# A nanobody interface with an Actinomycetes transcription initiation protein

The target is a transcription initiation protein from Actinomycetes, or possibly one domain of it: MPKFLISFPSSAMAGLGEDLEAAAVDSHAVVLDAKRAGVWVFGGAIDESFPPVLVEEDRAVTRGTYPETANIEGGYAIIDAPTFEEALSWAARIAKACRCPQELRVFHDDPQA

The starting binder is a nanobody of 124 residues: DVQLVESGGGLVQPGGSLRLSCAASGFTFSDYIMSWFRQAPGKEREFIGAIGGRSGSTYYAVSEKGRFTISRDNSKNTLYLQMNSLRPEDTAVYYCAAVHLNPFRWLSDEYDYWGQGTLVTVSS

Structure prediction before any mutation:
Amino acid sequence: MPKFLISFPSSAMAGLGEDLEAAAVDSHAVVLDAKRAGVWVFGGAIDESFPPVLVEEDRAVTRGTYPETANIEGGYAIIDAPTFEEALSWAARIAKACRCPQELRVFHDDPQA
Amino acid sequence: DVQLVESGGGLVQPGGSLRLSCAASGFTFSDYIMSWFRQAPGKEREFIGAIGGRSGSTYYAVSEKGRFTISRDNSKNTLYLQMNSLRPEDTAVYYCAAVHLNPFRWLSDEYDYWGQGTLVTVSS
């Protein structure tokens, strides 16, 4: 079954203000619906109080990112969906709940995963 | 010591109404999203709806067709569920639950606290 990545950057929710609590309620509820439907794998927001680090093979740690991933803080969800159309439907529900468009990506299908 | 205590369950005839209460203690009530769940015998626990801590924003599960109303009174640390037009299929144990309102929990299905439940029986 294909896995999909649904995400949005923290900046997409800038300016929610008073709507922040309503978005949190709606988002949490959509997760519960997705769990009930059997499509939910994982979700959460990157904790921005822990700056990213690069970890070397010897466990040396350097603060920073690859240039291409410098600005990925935000909300992330992984779902199992039988079709792209079903994943689109869930992404749209999350977009409505979070009050912002969602990026939708497909992981390579790995029958052993 | 956190407690969520449901009350107001009982026997009611089809078409009747009940109001459930959930008394909360041991945490800052207004910082938590409060939710109602139910579990009929032999079935999985079913989400009914949720209400935000300060704004009063509500969400109801798609299966609810406007028969249930969730409210809260932060001055009394109490969550309510008004159930109208009750049907035999509404027979279940009803639970309240609480989850902290913060950015790290938005896309989570976990709840921090659960009540013990109150039984609602809808029967002639």

The site follows a helical stretch of the target from Glu18 to Lys35 and extends onto nearby helix and strand residues. The nanobody meets it mainly with two loops, CDR2 and CDR3, helped by CDR1 and the framework. Residues are numbered sequentially along each chain, not by an antibody convention.

All structures and effects on binding described here are computed predictions, not laboratory measurements. Each round mutates the current lead, the best design so far, and is compared with it.

## CDR2 and CDR3 along the target helix

Round 1 makes Gly53→Arg in CDR2, where the glycine forms a backbone hydrogen bond to target Glu21. The mutation is predicted to weaken binding, and the starting design remains the current lead. The variant has no reliable modelled pose, so its contacts are unknown. Glycine takes little room and allows unusual backbone angles, and this loop may need either property.

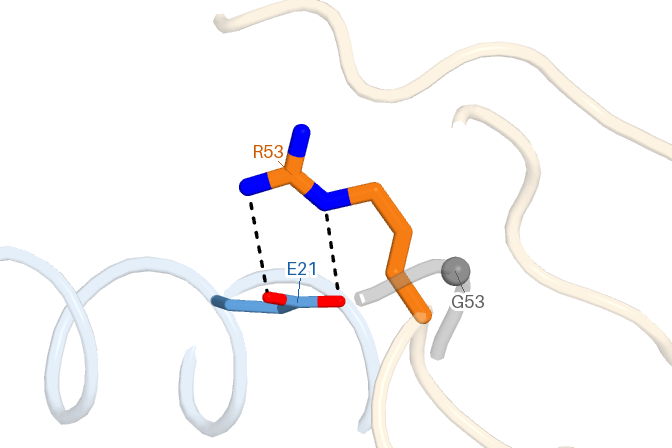
Gly53→Arg near target Glu21, with the old side chain in gray, the new one in orange and the target in blue. Here and below, any dashes link polar atoms that lie close in one sampled model; the text follows the consensus of the predictions, so the two can differ.

Round 2 tries Ser108→Arg in CDR3. The serine makes a backbone hydrogen bond to target His28. The predicted effect is negative, and serine stays. The variant cannot be placed with confidence, but a long side chain plausibly lacks space where the loop runs so close to the target.

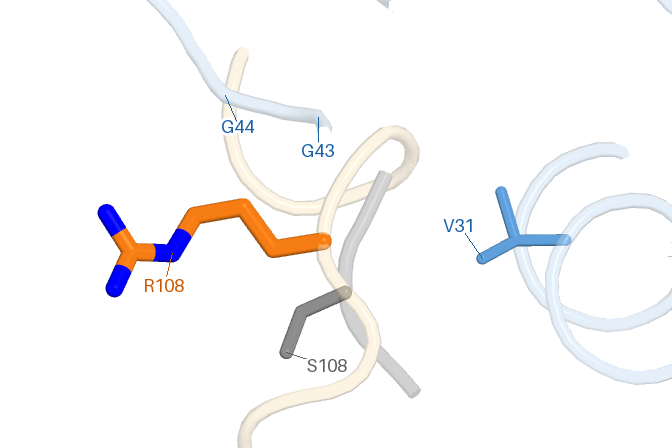
Ser108→Arg beside target Val31, Gly43 and Gly44.

Round 3 combines Gly53→Leu/Asp109→Glu. Gly53 has its backbone bond to target Glu21, while Asp109 rests against target Lys35 and forms a salt bridge with it. The pair is predicted to bind worse and is dropped. No dependable pose emerges. Leucine may crowd CDR2, or the extra carbon of glutamate may misplace an otherwise suitable charge; the two effects cannot be separated.

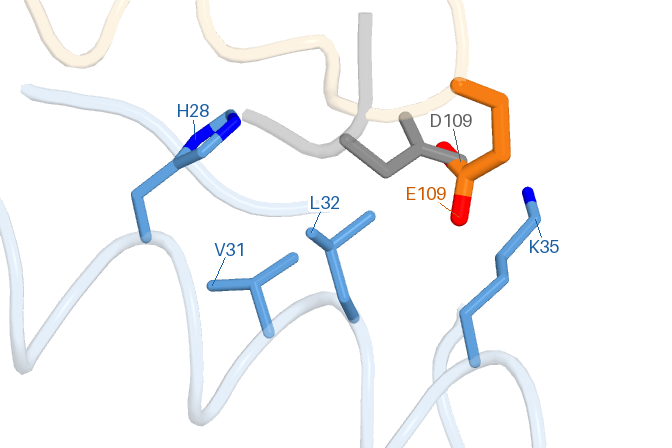
Asp109→Glu, laid onto the earlier design's pose, with target His28, Val31, Leu32 and Lys35.

In round 4, Ser108→Val again replaces the serine whose backbone bonds to target His28. This is predicted to weaken binding and is not kept. The binding geometry is uncertain. Since residues as different as valine and arginine both fare worse, the position probably suits serine's small size, its hydroxyl, or both.

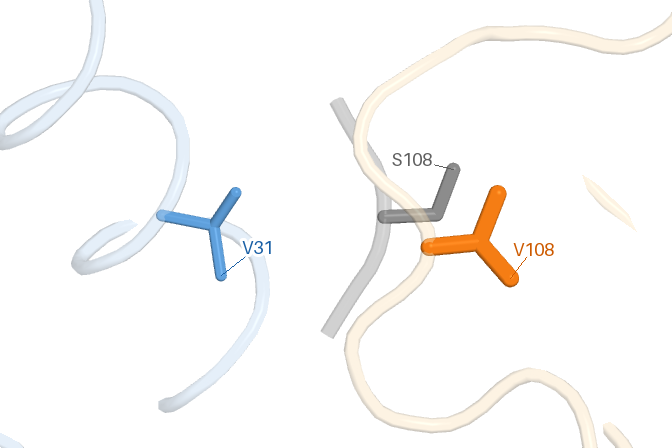
Ser108→Val next to target Val31.

## Around target Glu21

Round 5 makes Arg54→Ser/Leu101→Glu. Both old residues meet target Glu21, Arg54 through a backbone hydrogen bond and Leu101 by packing. The variant is predicted to bind better and becomes the current lead.

Ser54 keeps the backbone bond and adds a side-chain hydrogen bond to target Glu21. Binder Gly56 gains a backbone bond to that glutamate as Gly53 loses its own, and in CDR3, Pro103 now touches target Met13 and Trp106 reaches target Ser27. Glu101, however, puts a negative charge near the negative target Glu21, which is normally unfavorable. Serine looks the likelier source of the gain, but neither mutation is tested alone.

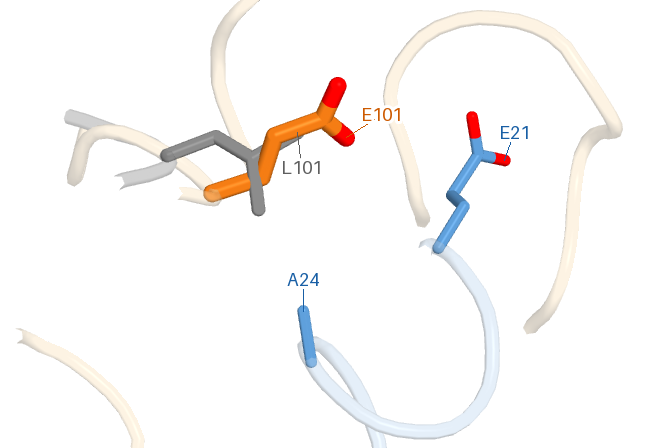
Leu101→Glu with target Glu21 and Ala24.

Round 6 tests Ser54→Ile, replacing the serine that bonds to target Glu21 through backbone and side chain. The predicted effect is strongly negative, so Ser54 stays. There is no trustworthy pose to inspect. Size alone is a poor explanation, because the starting design accommodates arginine here. More likely, a nonpolar side chain that branches next to the backbone fits badly in a loop gathered around a carboxylate.

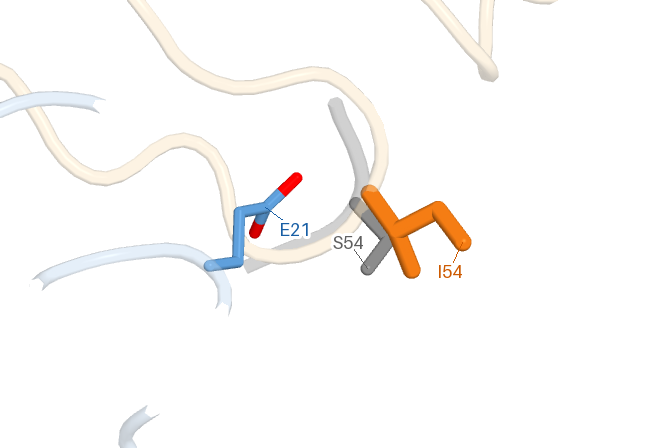
Ser54→Ile beside target Glu21.

## CDR3 and the middle of the helix

Round 7 introduces Pro103→Ile/Trp106→Met. Pro103 touches target Met13. Trp106 sits in a largely nonpolar pocket formed by target Met13, Leu16, Leu20, Ala23, Ala24, Ser27 and Cys98, and its backbone bonds to that of target His28. The variant is predicted to bind far worse and is set aside. Its placement is unresolved. Losing proline's rigidity or tryptophan's broad ring could each be responsible.

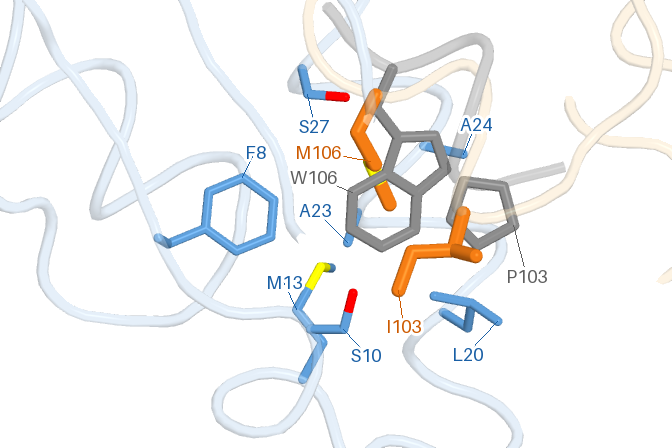
Pro103→Ile/Trp106→Met among target residues including Phe8, Met13, Leu20, Ala24 and Ser27.

Round 8 pairs Tyr59→Val/Val99→Tyr. Tyr59 lies against target Asp26, Ala29 and Asp33 and hydrogen-bonds to target Asp33 and Arg93; Val99 touches target His28. Together the mutations are predicted to weaken binding, and neither is carried forward.

Val59 contacts target Val25 and Ala29 but has no polar group, while Tyr99 still rests on target His28. Neighboring contacts shift too: binder Arg105 loses its backbone bond to target His28, and binder Tyr111 gains a hydrogen bond to that histidine but leaves target Leu32. The cost could come from lost polarity at 59 or added bulk at 99.

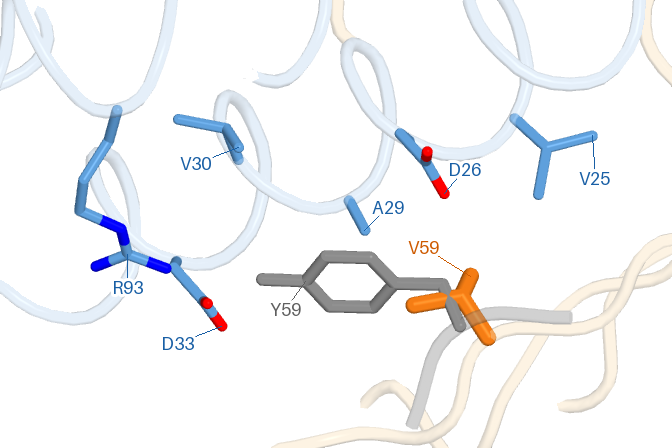
Tyr59→Val with target Val25, Asp26, Ala29, Val30, Asp33 and Arg93.

## The helix near target Glu18

Round 9 makes Ser55→Tyr. The serine hydrogen-bonds to target Glu21 through both backbone and hydroxyl. The mutation is predicted to strengthen binding, and Tyr55 joins Ser54 and Glu101 in the current lead.

Tyrosine retains the backbone bond and lies against target Glu18 and Glu21. The loop also redistributes its hydrogen bonds to Glu21: binder Gly53 and Ser57 gain bonds, while the side chains at 54 and 55 give theirs up. Glutamate has a nonpolar stem beneath its charged tip, so a larger neighbor may help by covering that stem while the rest of the loop satisfies the carboxylate.

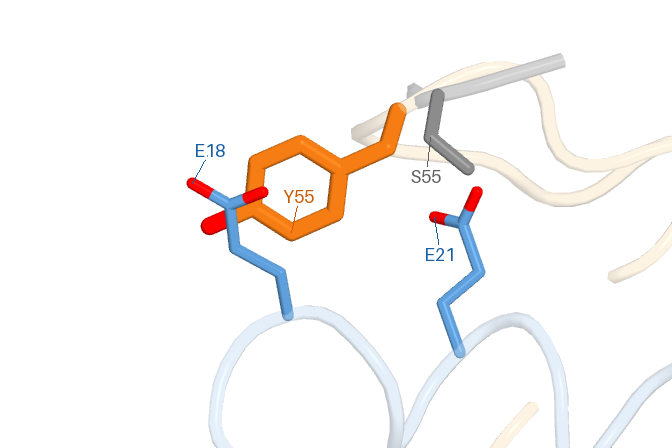
Ser55→Tyr beside target Glu18 and Glu21.

## The pocket at target Met13 and the CDR3 flank

Round 10 tries Gly53→Met/Trp106→Ser. Gly53 bonds through its backbone to target Glu21, and Trp106 occupies its pocket, now with a backbone bond to target Ser27. The predicted effect is negative and large, and the pair is discarded. No convincing pose is found. Serine would leave much of the pocket empty and methionine could crowd CDR2, but their shares of the loss are unknown.

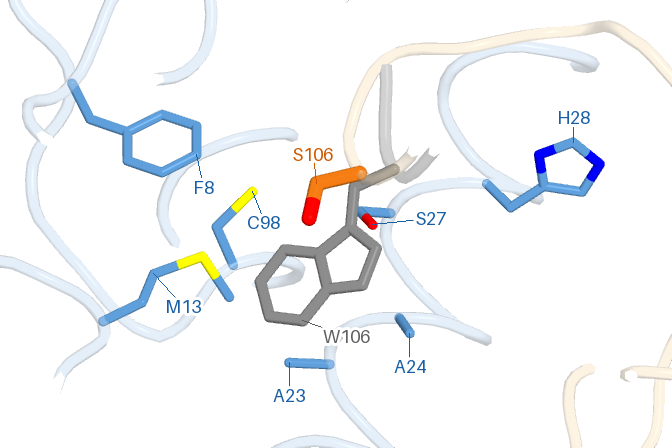
Trp106→Ser with target Phe8, Met13, Ala23, Ala24, Ser27, His28 and Cys98.

Round 11 changes the pocket residue alone with Trp106→Leu, removing the ring that spans from target Met13 and Leu16 to Ser27 and Cys98. The variant is predicted to bind worse, so tryptophan stays. Leucine reaches only target Met13 and Ala24. Binder Pro103 also loses target Met13, and binder Arg105 its backbone bond to target His28, although binder Tyr111 gains contact with that histidine. Nonpolar character is apparently not enough without the size and shape to fill the pocket.

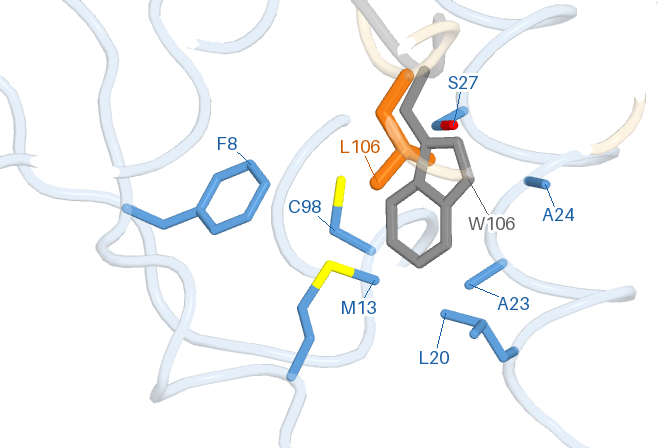
Trp106→Leu with target Phe8, Met13, Leu20, Ala23, Ala24, Ser27 and Cys98.

Round 12 makes Glu110→Leu at a CDR3 residue that only grazes target His28. It is predicted to weaken binding and is not adopted. Leucine is just as marginal a contact, though neighboring Tyr111 loses its packing against target Leu32. The direct contacts do not explain this result; an effect on the loop's shape is possible.

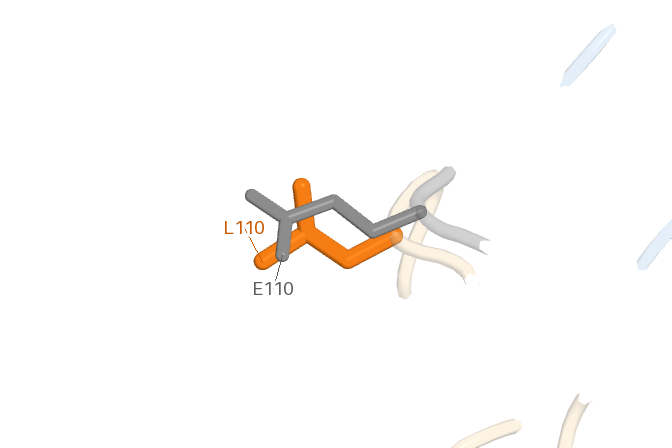
Glu110→Leu, with no target residue near enough to be drawn.

## CDR2 from target Glu18 to Asp26

Round 13 introduces Gly53→Lys/Ser54→His, at residues that each make a backbone bond to target Glu21. The design is predicted to bind much worse, and the current lead stands. It has no well-defined pose. A lysine near a glutamate might look attractive, but opposite charges help only if the loop can accommodate them. Every replacement of Gly53 so far accompanies a loss, though only arginine is tested alone.

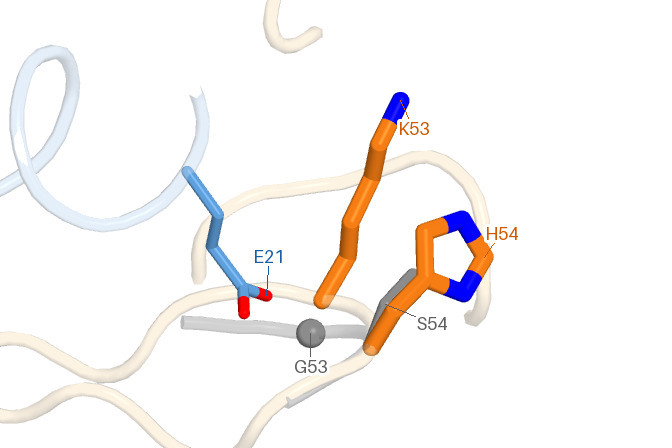
Gly53→Lys/Ser54→His near target Glu21.

In round 14, Gly52→Tyr replaces a glycine in faint contact with target Glu21 and Val25. The mutation is predicted to weaken binding greatly and is rejected. The complex cannot be modelled with confidence. A glycine may show little contact simply because it has no side chain, and a ring here probably collides with the helix or distorts CDR2.

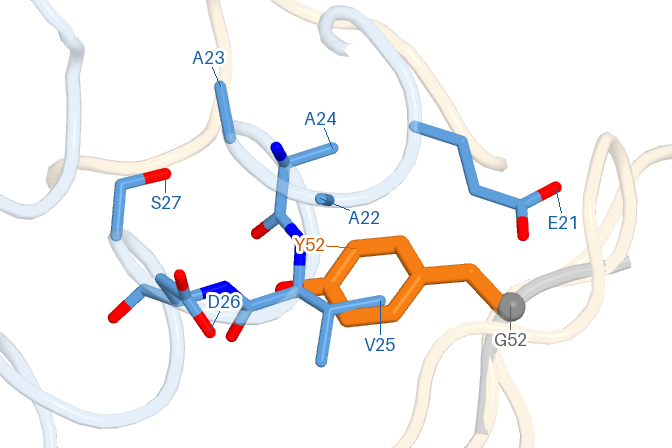
Gly52→Tyr, laid onto the earlier design's pose, with target residues Glu21 through Ser27.

Round 15 combines Tyr55→Leu/Glu101→Asp. Tyr55 covers target Glu18 and Glu21 and makes a backbone bond to the latter, while Glu101 holds a like charge near that same glutamate. Predicted binding is about the same, and the current lead is retained. Leu55 reproduces the tyrosine's contacts, suggesting that an aromatic ring is unnecessary. Asp101 no longer sits close to target Glu21 and just brushes target Ala24. Easing the repulsion brings no evident benefit, although the two mutations could offset each other.

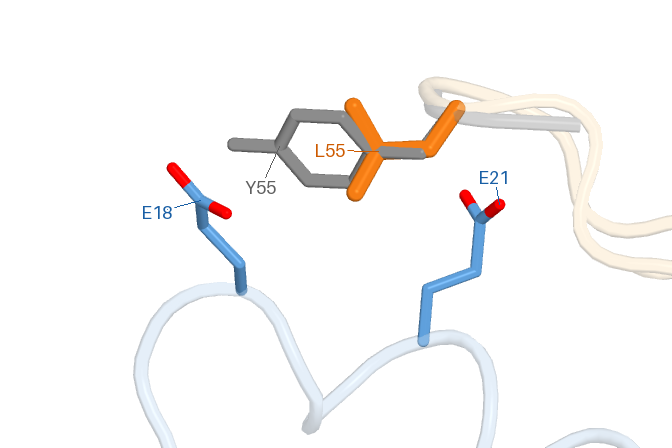
Tyr55→Leu beside target Glu18 and Glu21.

Round 16 makes Tyr59→Asn. In the current lead, the tyrosine rests on target Asp26 and Ala29 without its earlier hydrogen bonds. The predicted effect is positive, and Asn59 is carried forward. Asparagine keeps the contact with target Ala29 and hydrogen-bonds to target Asp26. Its short amide seems well placed to donate to that carboxylate, something the valine of round 8 cannot do.

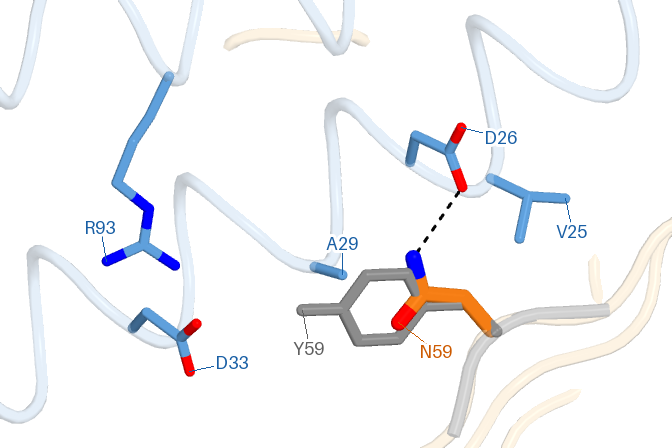
Tyr59→Asn with target Val25, Asp26, Ala29, Asp33 and Arg93.

Round 17 tests Tyr55→Ile, again replacing the ring that lies against target Glu18 and Glu21. The predicted effect is roughly neutral, and tyrosine stays. Isoleucine keeps the backbone bond and packing at target Glu21 but does not reach Glu18. This suggests that covering Glu21 is the useful feature shared by the larger residues at position 55.

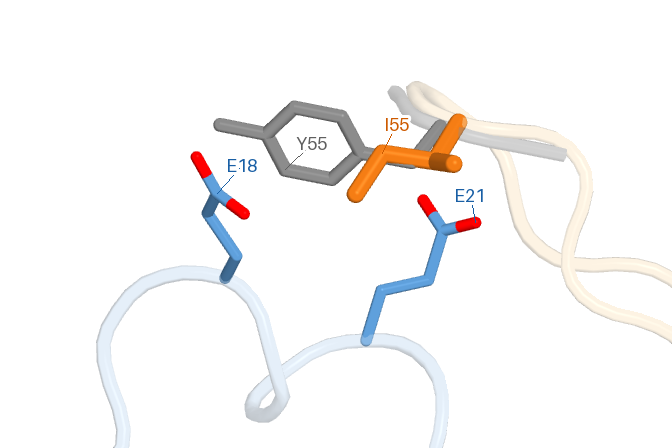
Tyr55→Ile beside target Glu18 and Glu21.

## CDR3 at target Ala24 and Ser27

Round 18 makes Trp106→Gly at the residue contacting target Met13, Leu16, Leu20, Ala23, Ala24, Ser27 and Cys98. The variant is predicted to bind far worse and is dropped. Glycine merely skims target Ala24, Ser27 and His28. Binder Pro103 and Phe104 pick up target Leu20 and Phe8, respectively, while binder Arg105 loses its bond to target His28 and binder Leu107 leaves target Gly43. The rearranged loop apparently cannot make up for the missing ring.

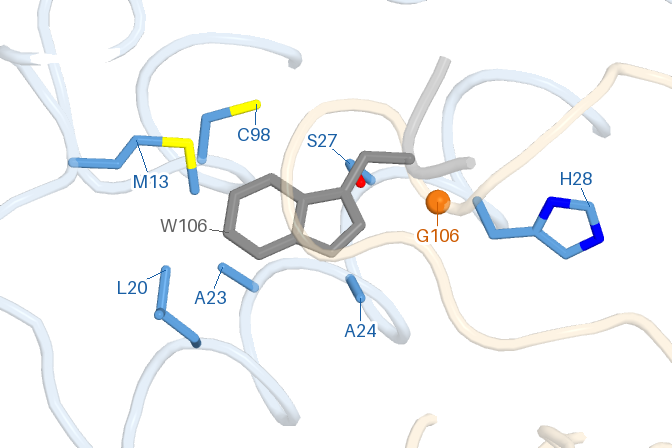
Trp106→Gly with target Met13, Leu20, Ala23, Ala24, Ser27, His28 and Cys98.

## The whole interface

The best design of the series comes from round 16 and carries Arg54→Ser/Ser55→Tyr/Tyr59→Asn/Leu101→Glu. It is predicted to bind far better than the start, with moderate confidence in the modelled interface.

Its sequence is: DVQLVESGGGLVQPGGSLRLSCAASGFTFSDYIMSWFRQAPGKEREFIGAIGGSYGSTNYAVSEKGRFTISRDNSKNTLYLQMNSLRPEDTAVYYCAAVHENPFRWLSDEYDYWGQGTLVTVSS

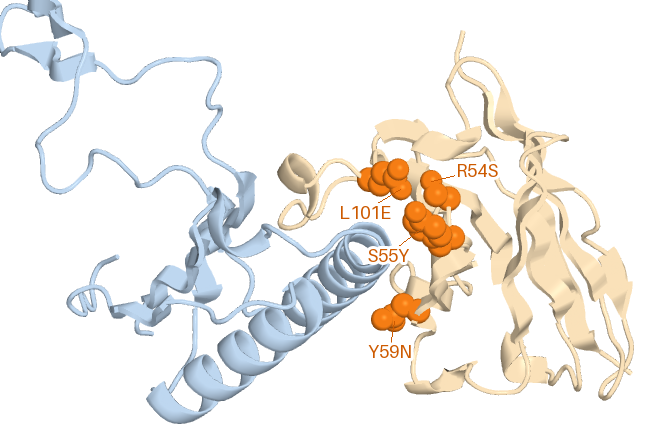
The final complex, with the target in pale blue, the binder in pale orange and the side chains that differ from the start as orange spheres.

The predictions favor a binder that fills the target's nonpolar pocket with tryptophan at 106 and surrounds target Glu21 with hydrogen bonds from CDR2 residues 53 to 57. In that loop they favor glycine at 52 and 53, a polar residue such as serine at 54, and a sizeable packing side chain at 55, where tyrosine, isoleucine and probably leucine serve similarly. At 59 they prefer a short hydrogen-bond donor facing target Asp26.

Binder Asp109 supplies a salt bridge to target Lys35, and binder Ile33, Phe37, Phe47 and Leu107 add nonpolar packing, though none of these is tested individually. Glu101 is present without evidence that it helps. The predictions argue against adding bulk at 52 or 53, placing isoleucine at 54, shrinking Trp106, enlarging Ser108, or assuming that a lightly contacting residue such as Glu110 is free to change.